Designing a minibinder against a Bacillus DUF2750 domain-containing protein

Our target is a DUF2750 domain-containing protein from Bacillus, or possibly one domain of it: MNEKELEMTLKLDPEKRYRYFIKKVVDYEEVWSLSNDKGWAISEDDNGTIQLHFWPTEEHAKQCSIEKWKGTYPESISLEDFVENWLPGMLEDKVGISIFFNNIDSVSIPISQVLSDIKDELENY

We start from this 64-residue minibinder: MEKRYSDMTDEERRARALELTGGRPRPQSRFLPLLPKPTPDEPSPAGYSREALRELREELARER

Folding the sequences together gives this model.
Amino acid sequence: MNEKELEMTLKLDPEKRYRYFIKKVVDYEEVWSLSNDKGWAISEDDNGTIQLHFWPTEEHAKQCSIEKWKGTYPESISLEDFVENWLPGMLEDKVGISIFFNNIDSVSIPISQVLSDIKDELENY
Amino acid sequence: MEKRYSDMTDEERRARALELTGGRPRPQSRFLPLLPKPTPDEPSPAGYSREALRELREELARER
Repeated sequence: MNEKELEMTLKLDPEKRYRYFIKKVVDYEEVWSLSNDKGWAISEDDNGTIQLHFWPTEEHAKQCSIEKWKGTYPESISLEDFVENWLPGMLEDKVGISIFFNNIDSVSIPISQVLSDIKDELENY
Repeated sequence: MEKRYSDMTDEERRARALELTGGRPRPQSRFLPLLPKPTPDEPSPAGYSREALRELREELARER
């Protein structure tokens, strides 16, 4: 991904970032998060819900490995593992999902909606 | 089956985004310690430790 596309996508409003995420993870068949030897990057939202963070590309995740997440690096999760294991497990565990954080805000939605949207996009391939 | 995102009009997409974000973008509220991966003998469907998650939740509850 070139630097112009990276800069432009980071500035998209949340709805367009969410649409970009769904299309990219289905196209590339992988999802990115941030981790290191101590584990995965998480946060607590305004409601007290612990959430995990996911990005459409390595480069987008890398932009967020700063400040409190300095020392993490992008780690990919296959789309199959994400859909079959991560999302159902997070739903059971009441762990929220934060999509495409850009150091300003992110998309937080019900996991059942993310599953539905991924499955709908897969029908286009 | 729910209406597919790709089949929505622009108005429907805006309404969906507002519903998804609660009418505003969500800033990060609080960074937390990293969530450990499962140990080899720990059953977990996702790539994080359920035991570590439980311990973190207990710690957060004590801070309130």

The site is broad. The binder's first helix lies against a target patch around P14, Y18 and I109. Its extended middle pairs backbone to backbone with the target's W40, I42 and E44. Then binder Y48 settles against target W86 and M90, and the second helix covers target I50.

All the structures and binding effects here are computed, and none has been measured in an experiment. We compare each variant with the best design so far.

We begin with Q28->I. This binder loop glutamine hydrogen bonds to the target's S43, Q51, H53, S98 and S106, and rests against H53 and F101. Predicted binding is essentially unchanged. Isoleucine lies against target S43, H53, W69 and F101, so nonpolar contact may roughly repay the lost hydrogen bonds. We stay with the starting design.

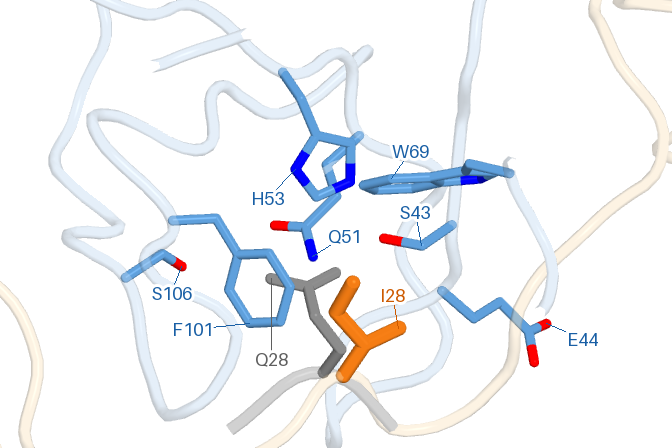
Q28->I, with the old side chain in gray, the new one in orange, and target residues including S43, H53, W69 and F101 in blue. These views use one predicted model apiece and draw its polar contacts as dashes; only those that persist from model to model count as bonds in the text.

Now take R4->Y with P36->R, both in binder loops. R4 touches target D120, forms a salt bridge with E123 and hydrogen bonds to N124, while P36 only grazes target K38 and G39. The pair is expected neither to help nor to hurt, and is set aside. The tyrosine finds no lasting partner, and the new arginine is as peripheral as the proline was. R4's contacts appear dispensable here.

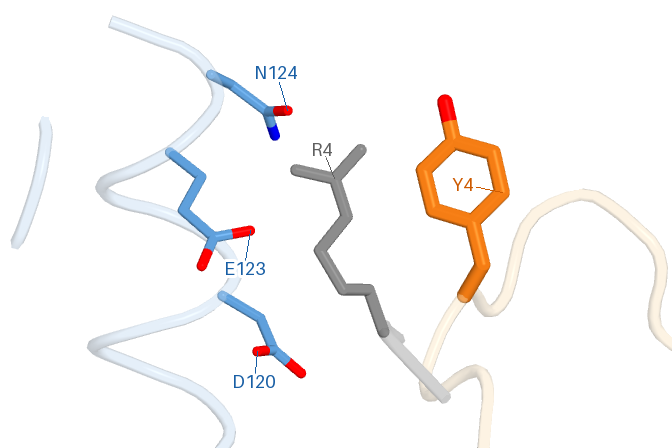
R4->Y beside target D120, E123 and N124.

The next variant combines L20->P and F31->I. In the binder's first helix, L20 contacts target Y18 and I109; in its strand, F31 contacts target K68 and W69. Predicted binding holds about level, and neither mutation is kept. Both new residues make only glancing contact, and the binder shifts on the target. The contacts do not explain why this costs so little.

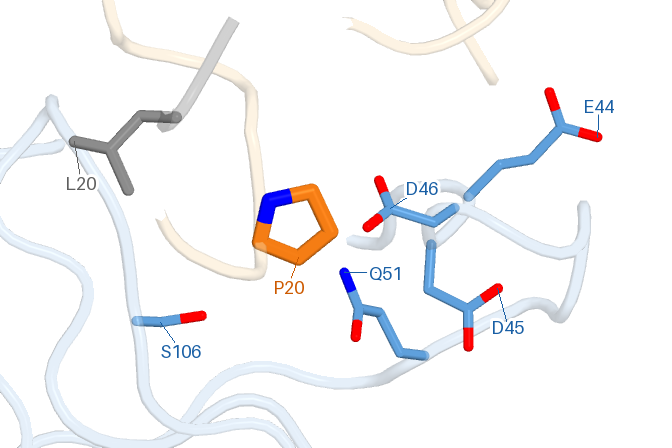
L20->P, with the old binder overlaid on the new pose, near target D45, D46 and Q51.

Consider A17->F, in the first helix, where the binder's alanine touches only target E15. This mutation is predicted to boost binding, and we carry it forward. The ring keeps E15 and also reaches the target's P14, Y18, V107 and I109, probably filling a largely nonpolar space that alanine leaves open. Binder Y5 also changes partners, leaving target E15 and R19 for Y18, I22 and D117.

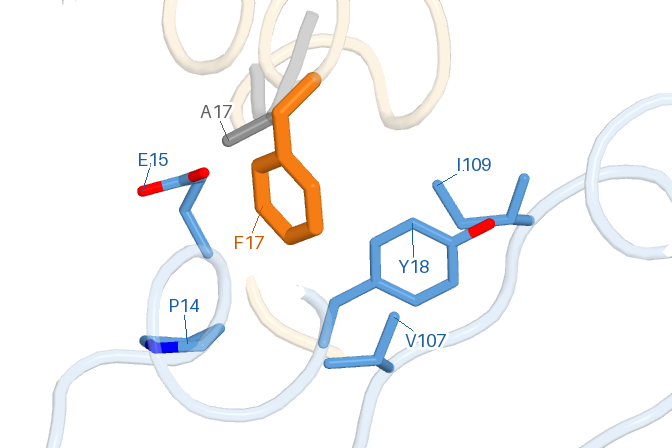
A17->F among target P14, E15, Y18, V107 and I109.

On that background come R16->M and L32->F. Binder R16, in the first helix, touches target Q113 and forms a salt bridge with D117. Loop residue L32 pairs its backbone with target I42 and nestles against I42, S43, E44 and I50. Together the mutations are expected to hurt, so we drop them. Methionine makes no stable contact, and phenylalanine retains only target S43, losing the backbone bond. Either the missing charge or a poorly fitting ring could be responsible.

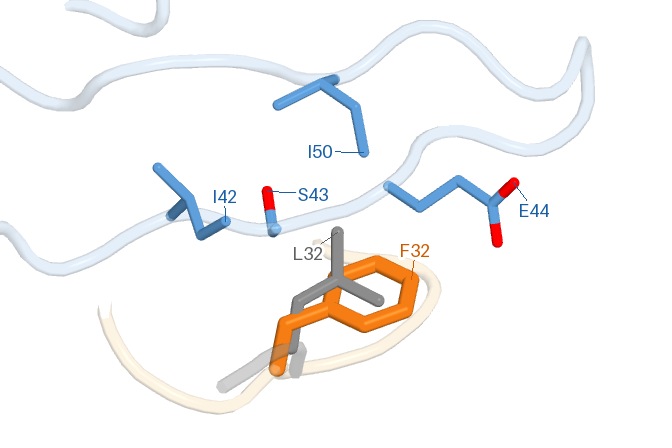
L32->F beside target I42, S43, E44 and I50.

At the binder's C-terminus, R64->Y replaces an arginine that forms a salt bridge with target E44. The change is predicted to diminish binding, and arginine stays. Tyrosine has no steady hold on the target, which suggests that a positive charge is more useful than a ring near this acidic residue.

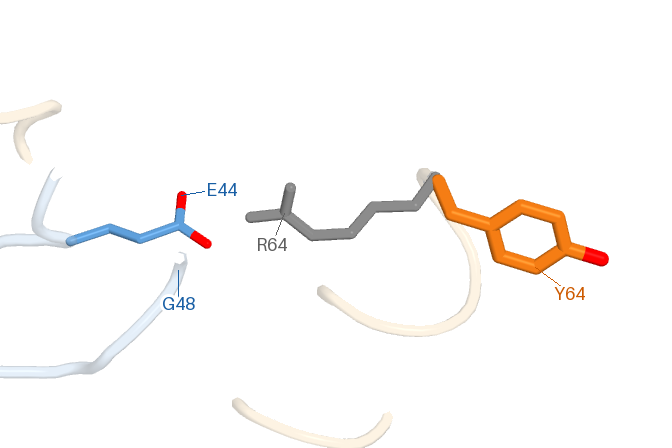
R64->Y with target E44 and G48.

We return to Q28->I, now with F17 in the binder. In this design the glutamine has no persistent target contact. The mutation is expected to help, and it joins the best design so far. Isoleucine again meets target S43, H53, W69 and F101, and binder S29 gains a backbone hydrogen bond with target E44. Why the different answer? Plausibly, there is no longer a network of glutamine hydrogen bonds to give up. A mutation's value depends on what the old residue is doing in that particular design.

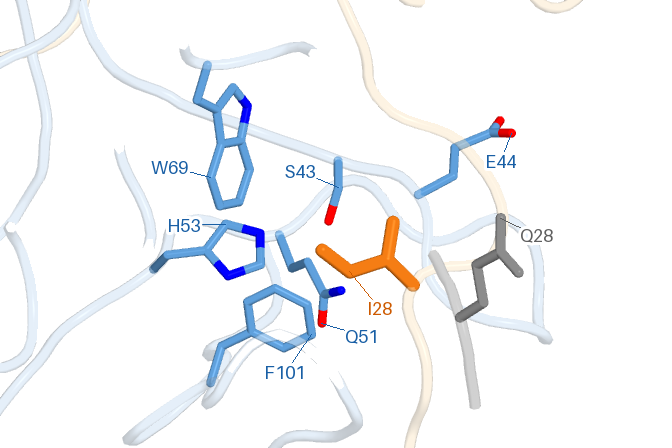
Q28->I among target S43, E44, H53, W69 and F101.

Next we pair R13->P with Y48->R. Binder R13, in the first helix, lies against target R19 despite their like charges. Y48, in a binder loop, contacts target L52, W86, M90 and D93, and hydrogen bonds to D93 and the G89 backbone. This variant is predicted to diminish binding sharply, and is discarded. Proline scarcely reaches R19. The new arginine keeps target G89 and M90 and forms a salt bridge with D93, but loses L52 and W86. Lost aromatic packing and a disturbed helix are both possible causes.

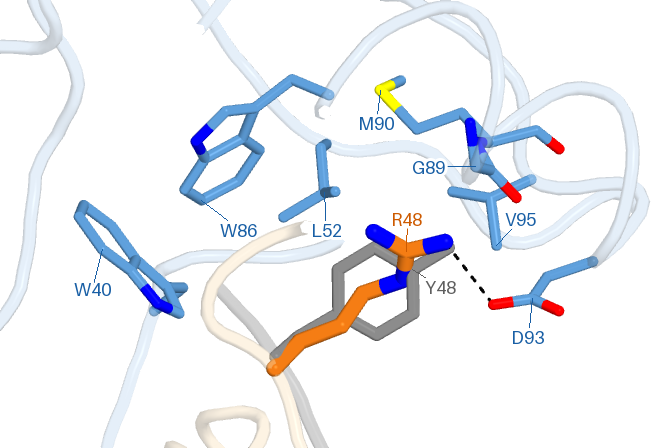
Y48->R among target L52, W86, G89, M90 and D93.

What about R13->P alone, removing that same arginine from beside target R19? It too is expected to hurt badly, so R13 remains. Proline makes little contact, binder Y5 loses its hold on target I22 and D120, and binder S6 loses a hydrogen bond to target N124. Proline lacks the amide hydrogen used in helical hydrogen bonds, and distortion may outweigh any relief of charge repulsion. Since this mutation is enough for a large loss, we cannot say what Y48->R does by itself.

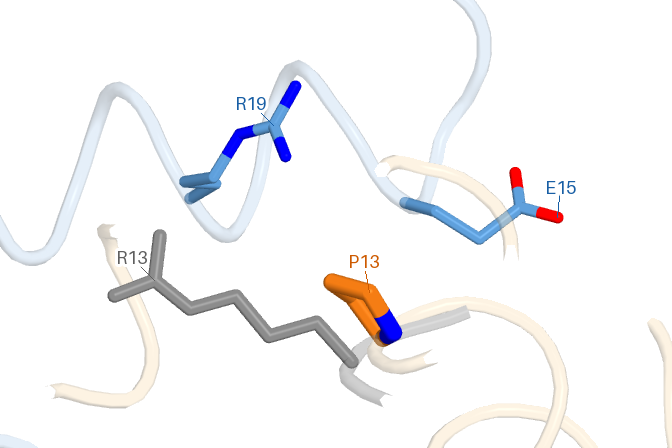
R13->P near target E15 and R19.

Two binder loop mutations follow, S6->H and L35->W. S6 hydrogen bonds to target N124, while L35 pairs its backbone with target W40 and leans on I42. The combination is predicted to diminish binding, and we leave it behind. Yet histidine keeps N124 and adds a hydrogen bond to target E121, and tryptophan adds target L52 and V95. Binder L53 does lose contact with target I50, so the large ring may displace its neighbors, though we cannot separate the two mutations.

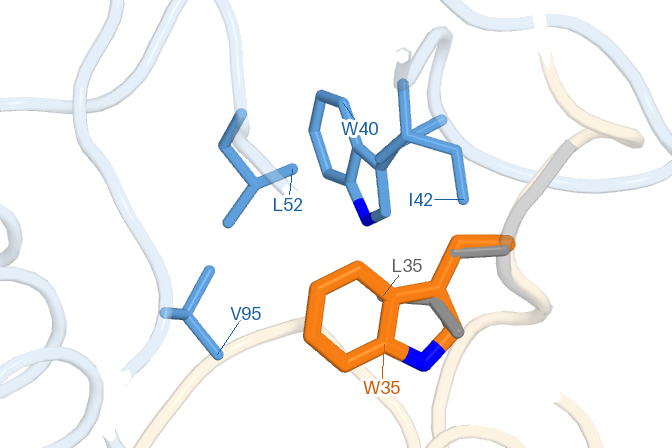
L35->W beside target W40, I42, L52 and V95.

With I28->S, we replace the binder isoleucine that sits against target S43, H53, W69 and F101. This is expected to hurt, and isoleucine is retained. Serine merely brushes target I104. Binder S29 gains a hydrogen bond to target Q51 but loses its backbone pairing with E44. A small polar side chain seems unable to fill this aromatic pocket.

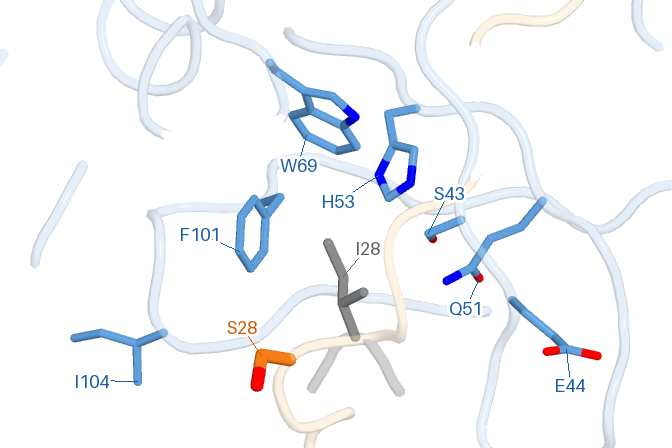
I28->S with target S43, H53, W69, F101 and I104.

In the same binder loop, P25->G and P27->S come together. P25 rests on target D105, and P27 lightly touches target I104 and D105. The pair is predicted to boost binding, and both are carried forward. Glycine makes only faint contact, but serine hydrogen bonds to target D46, including backbone to backbone. Binder S29 also adds hydrogen bonds to the backbone of target E44 and D45. Removing two rigid prolines may let the loop settle more comfortably, though neither mutation is tested alone.

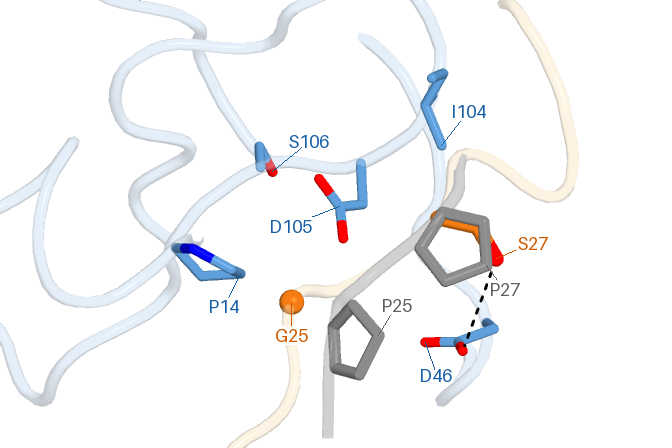
P25->G and P27->S near target P14, D46, I104, D105 and S106.

Now S27->E changes the binder serine that bonds to target D46. No real change in binding is predicted, and we keep serine. Glutamate only skims target D45, D46, I104 and D105, and the added bonds from binder S29 disappear. That cautions us against crediting those hydrogen bonds for the preceding gain. The absence of one or both prolines may matter more.

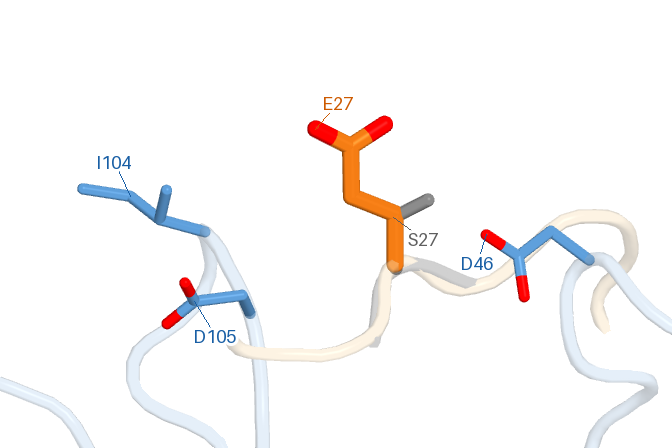
S27->E beside target D46, I104 and D105.

Another variant joins I28->M to F31->Y. Binder I28 contacts target S43, H53, W69 and F101, and F31 lies on target K68 and W69. Binding is expected to stay about the same, so neither is adopted. Methionine keeps the pocket contacts except H53. Tyrosine keeps both partners and adds a hydrogen bond to target E67, while binder R26 gains a salt bridge with target D45. These conservative swaps probably preserve the useful packing, with no evident net benefit from the extra polar contacts.

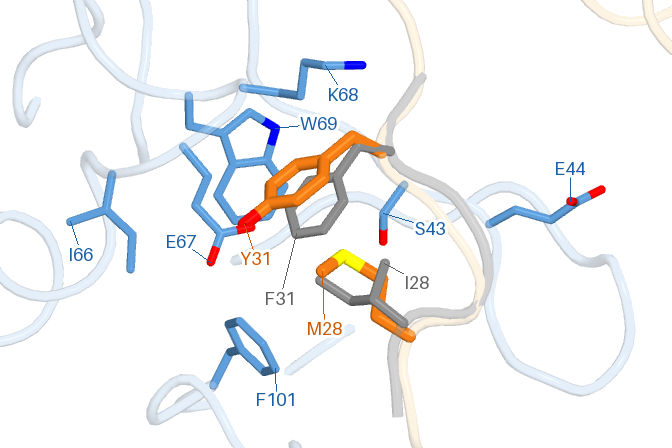
I28->M and F31->Y with target S43, E67, K68, W69 and F101.

Turn to P33->M, at a binder loop proline that hardly touches target I42. The mutation is predicted to diminish binding greatly, and proline stays. Methionine is equally marginal at the interface, though neighboring binder L32 loses target I50. Direct contacts explain little of so large an effect. Perhaps this proline holds the backbone in shape between L32 and L35, which both pair with the target.

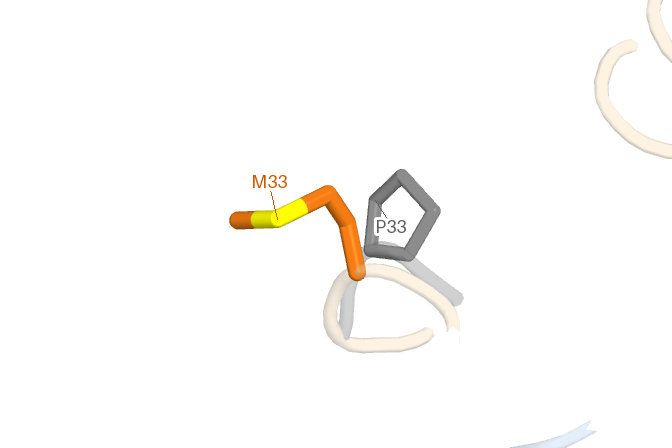
P33->M, with no target residue near enough to be drawn.

Nearby, L35->Y replaces the binder leucine that bonds to the backbone of target W40 and touches I42. This is expected to hurt severely, and is not kept. Tyrosine preserves both contacts, but binder L32 again comes away from target I50. The size of the loss is not obvious from the contacts. Still, both variants with a ring at position 35 cost a binder leucine its contact with I50, which suggests crowding.

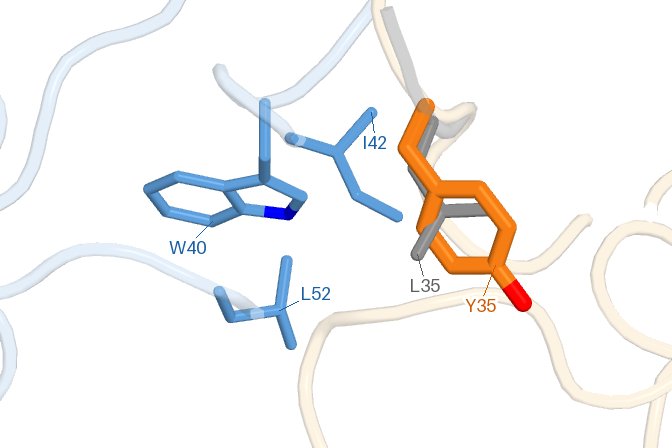
L35->Y beside target W40, I42 and L52.

The best design overall carries A17->F, P25->G, P27->S and Q28->I. It is predicted to bind far better than the start, with a confidently modelled interface. Here is its sequence: MEKRYSDMTDEERRARFLELTGGRGRSISRFLPLLPKPTPDEPSPAGYSREALRELREELARER

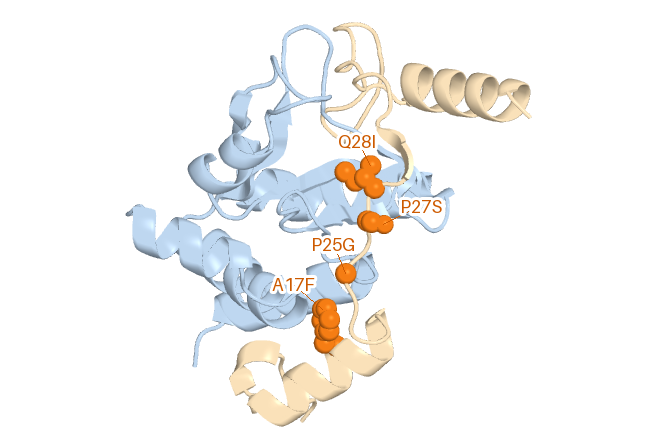
The whole final complex, with the target in pale blue, the binder in pale orange and side chains that differ from the start as orange spheres.

So what does this target want? The predictions favor an extended binder segment that pairs with the backbone of target W40, I42 and E44, supported by well-fitted nonpolar side chains. They favor phenylalanine at binder position 17, against target P14, V107 and I109, and isoleucine or probably methionine at 28, against target W69 and F101. In the binder's middle they prefer a loop without the proline pair at 25 and 27, but with proline at 33 and leucines at 32 and 35.

The modelled interface also rests on binder Y48 against target W86 and M90, and on binder L53, L56 and L60 around target I50, though none of these is tested alone. Arginine is preferred to tyrosine at binder position 64, although its salt bridge does not persist in the final model. The predictions argue against proline at binder position 13, a small polar residue at 28, and bulky rings at 35 and possibly 32.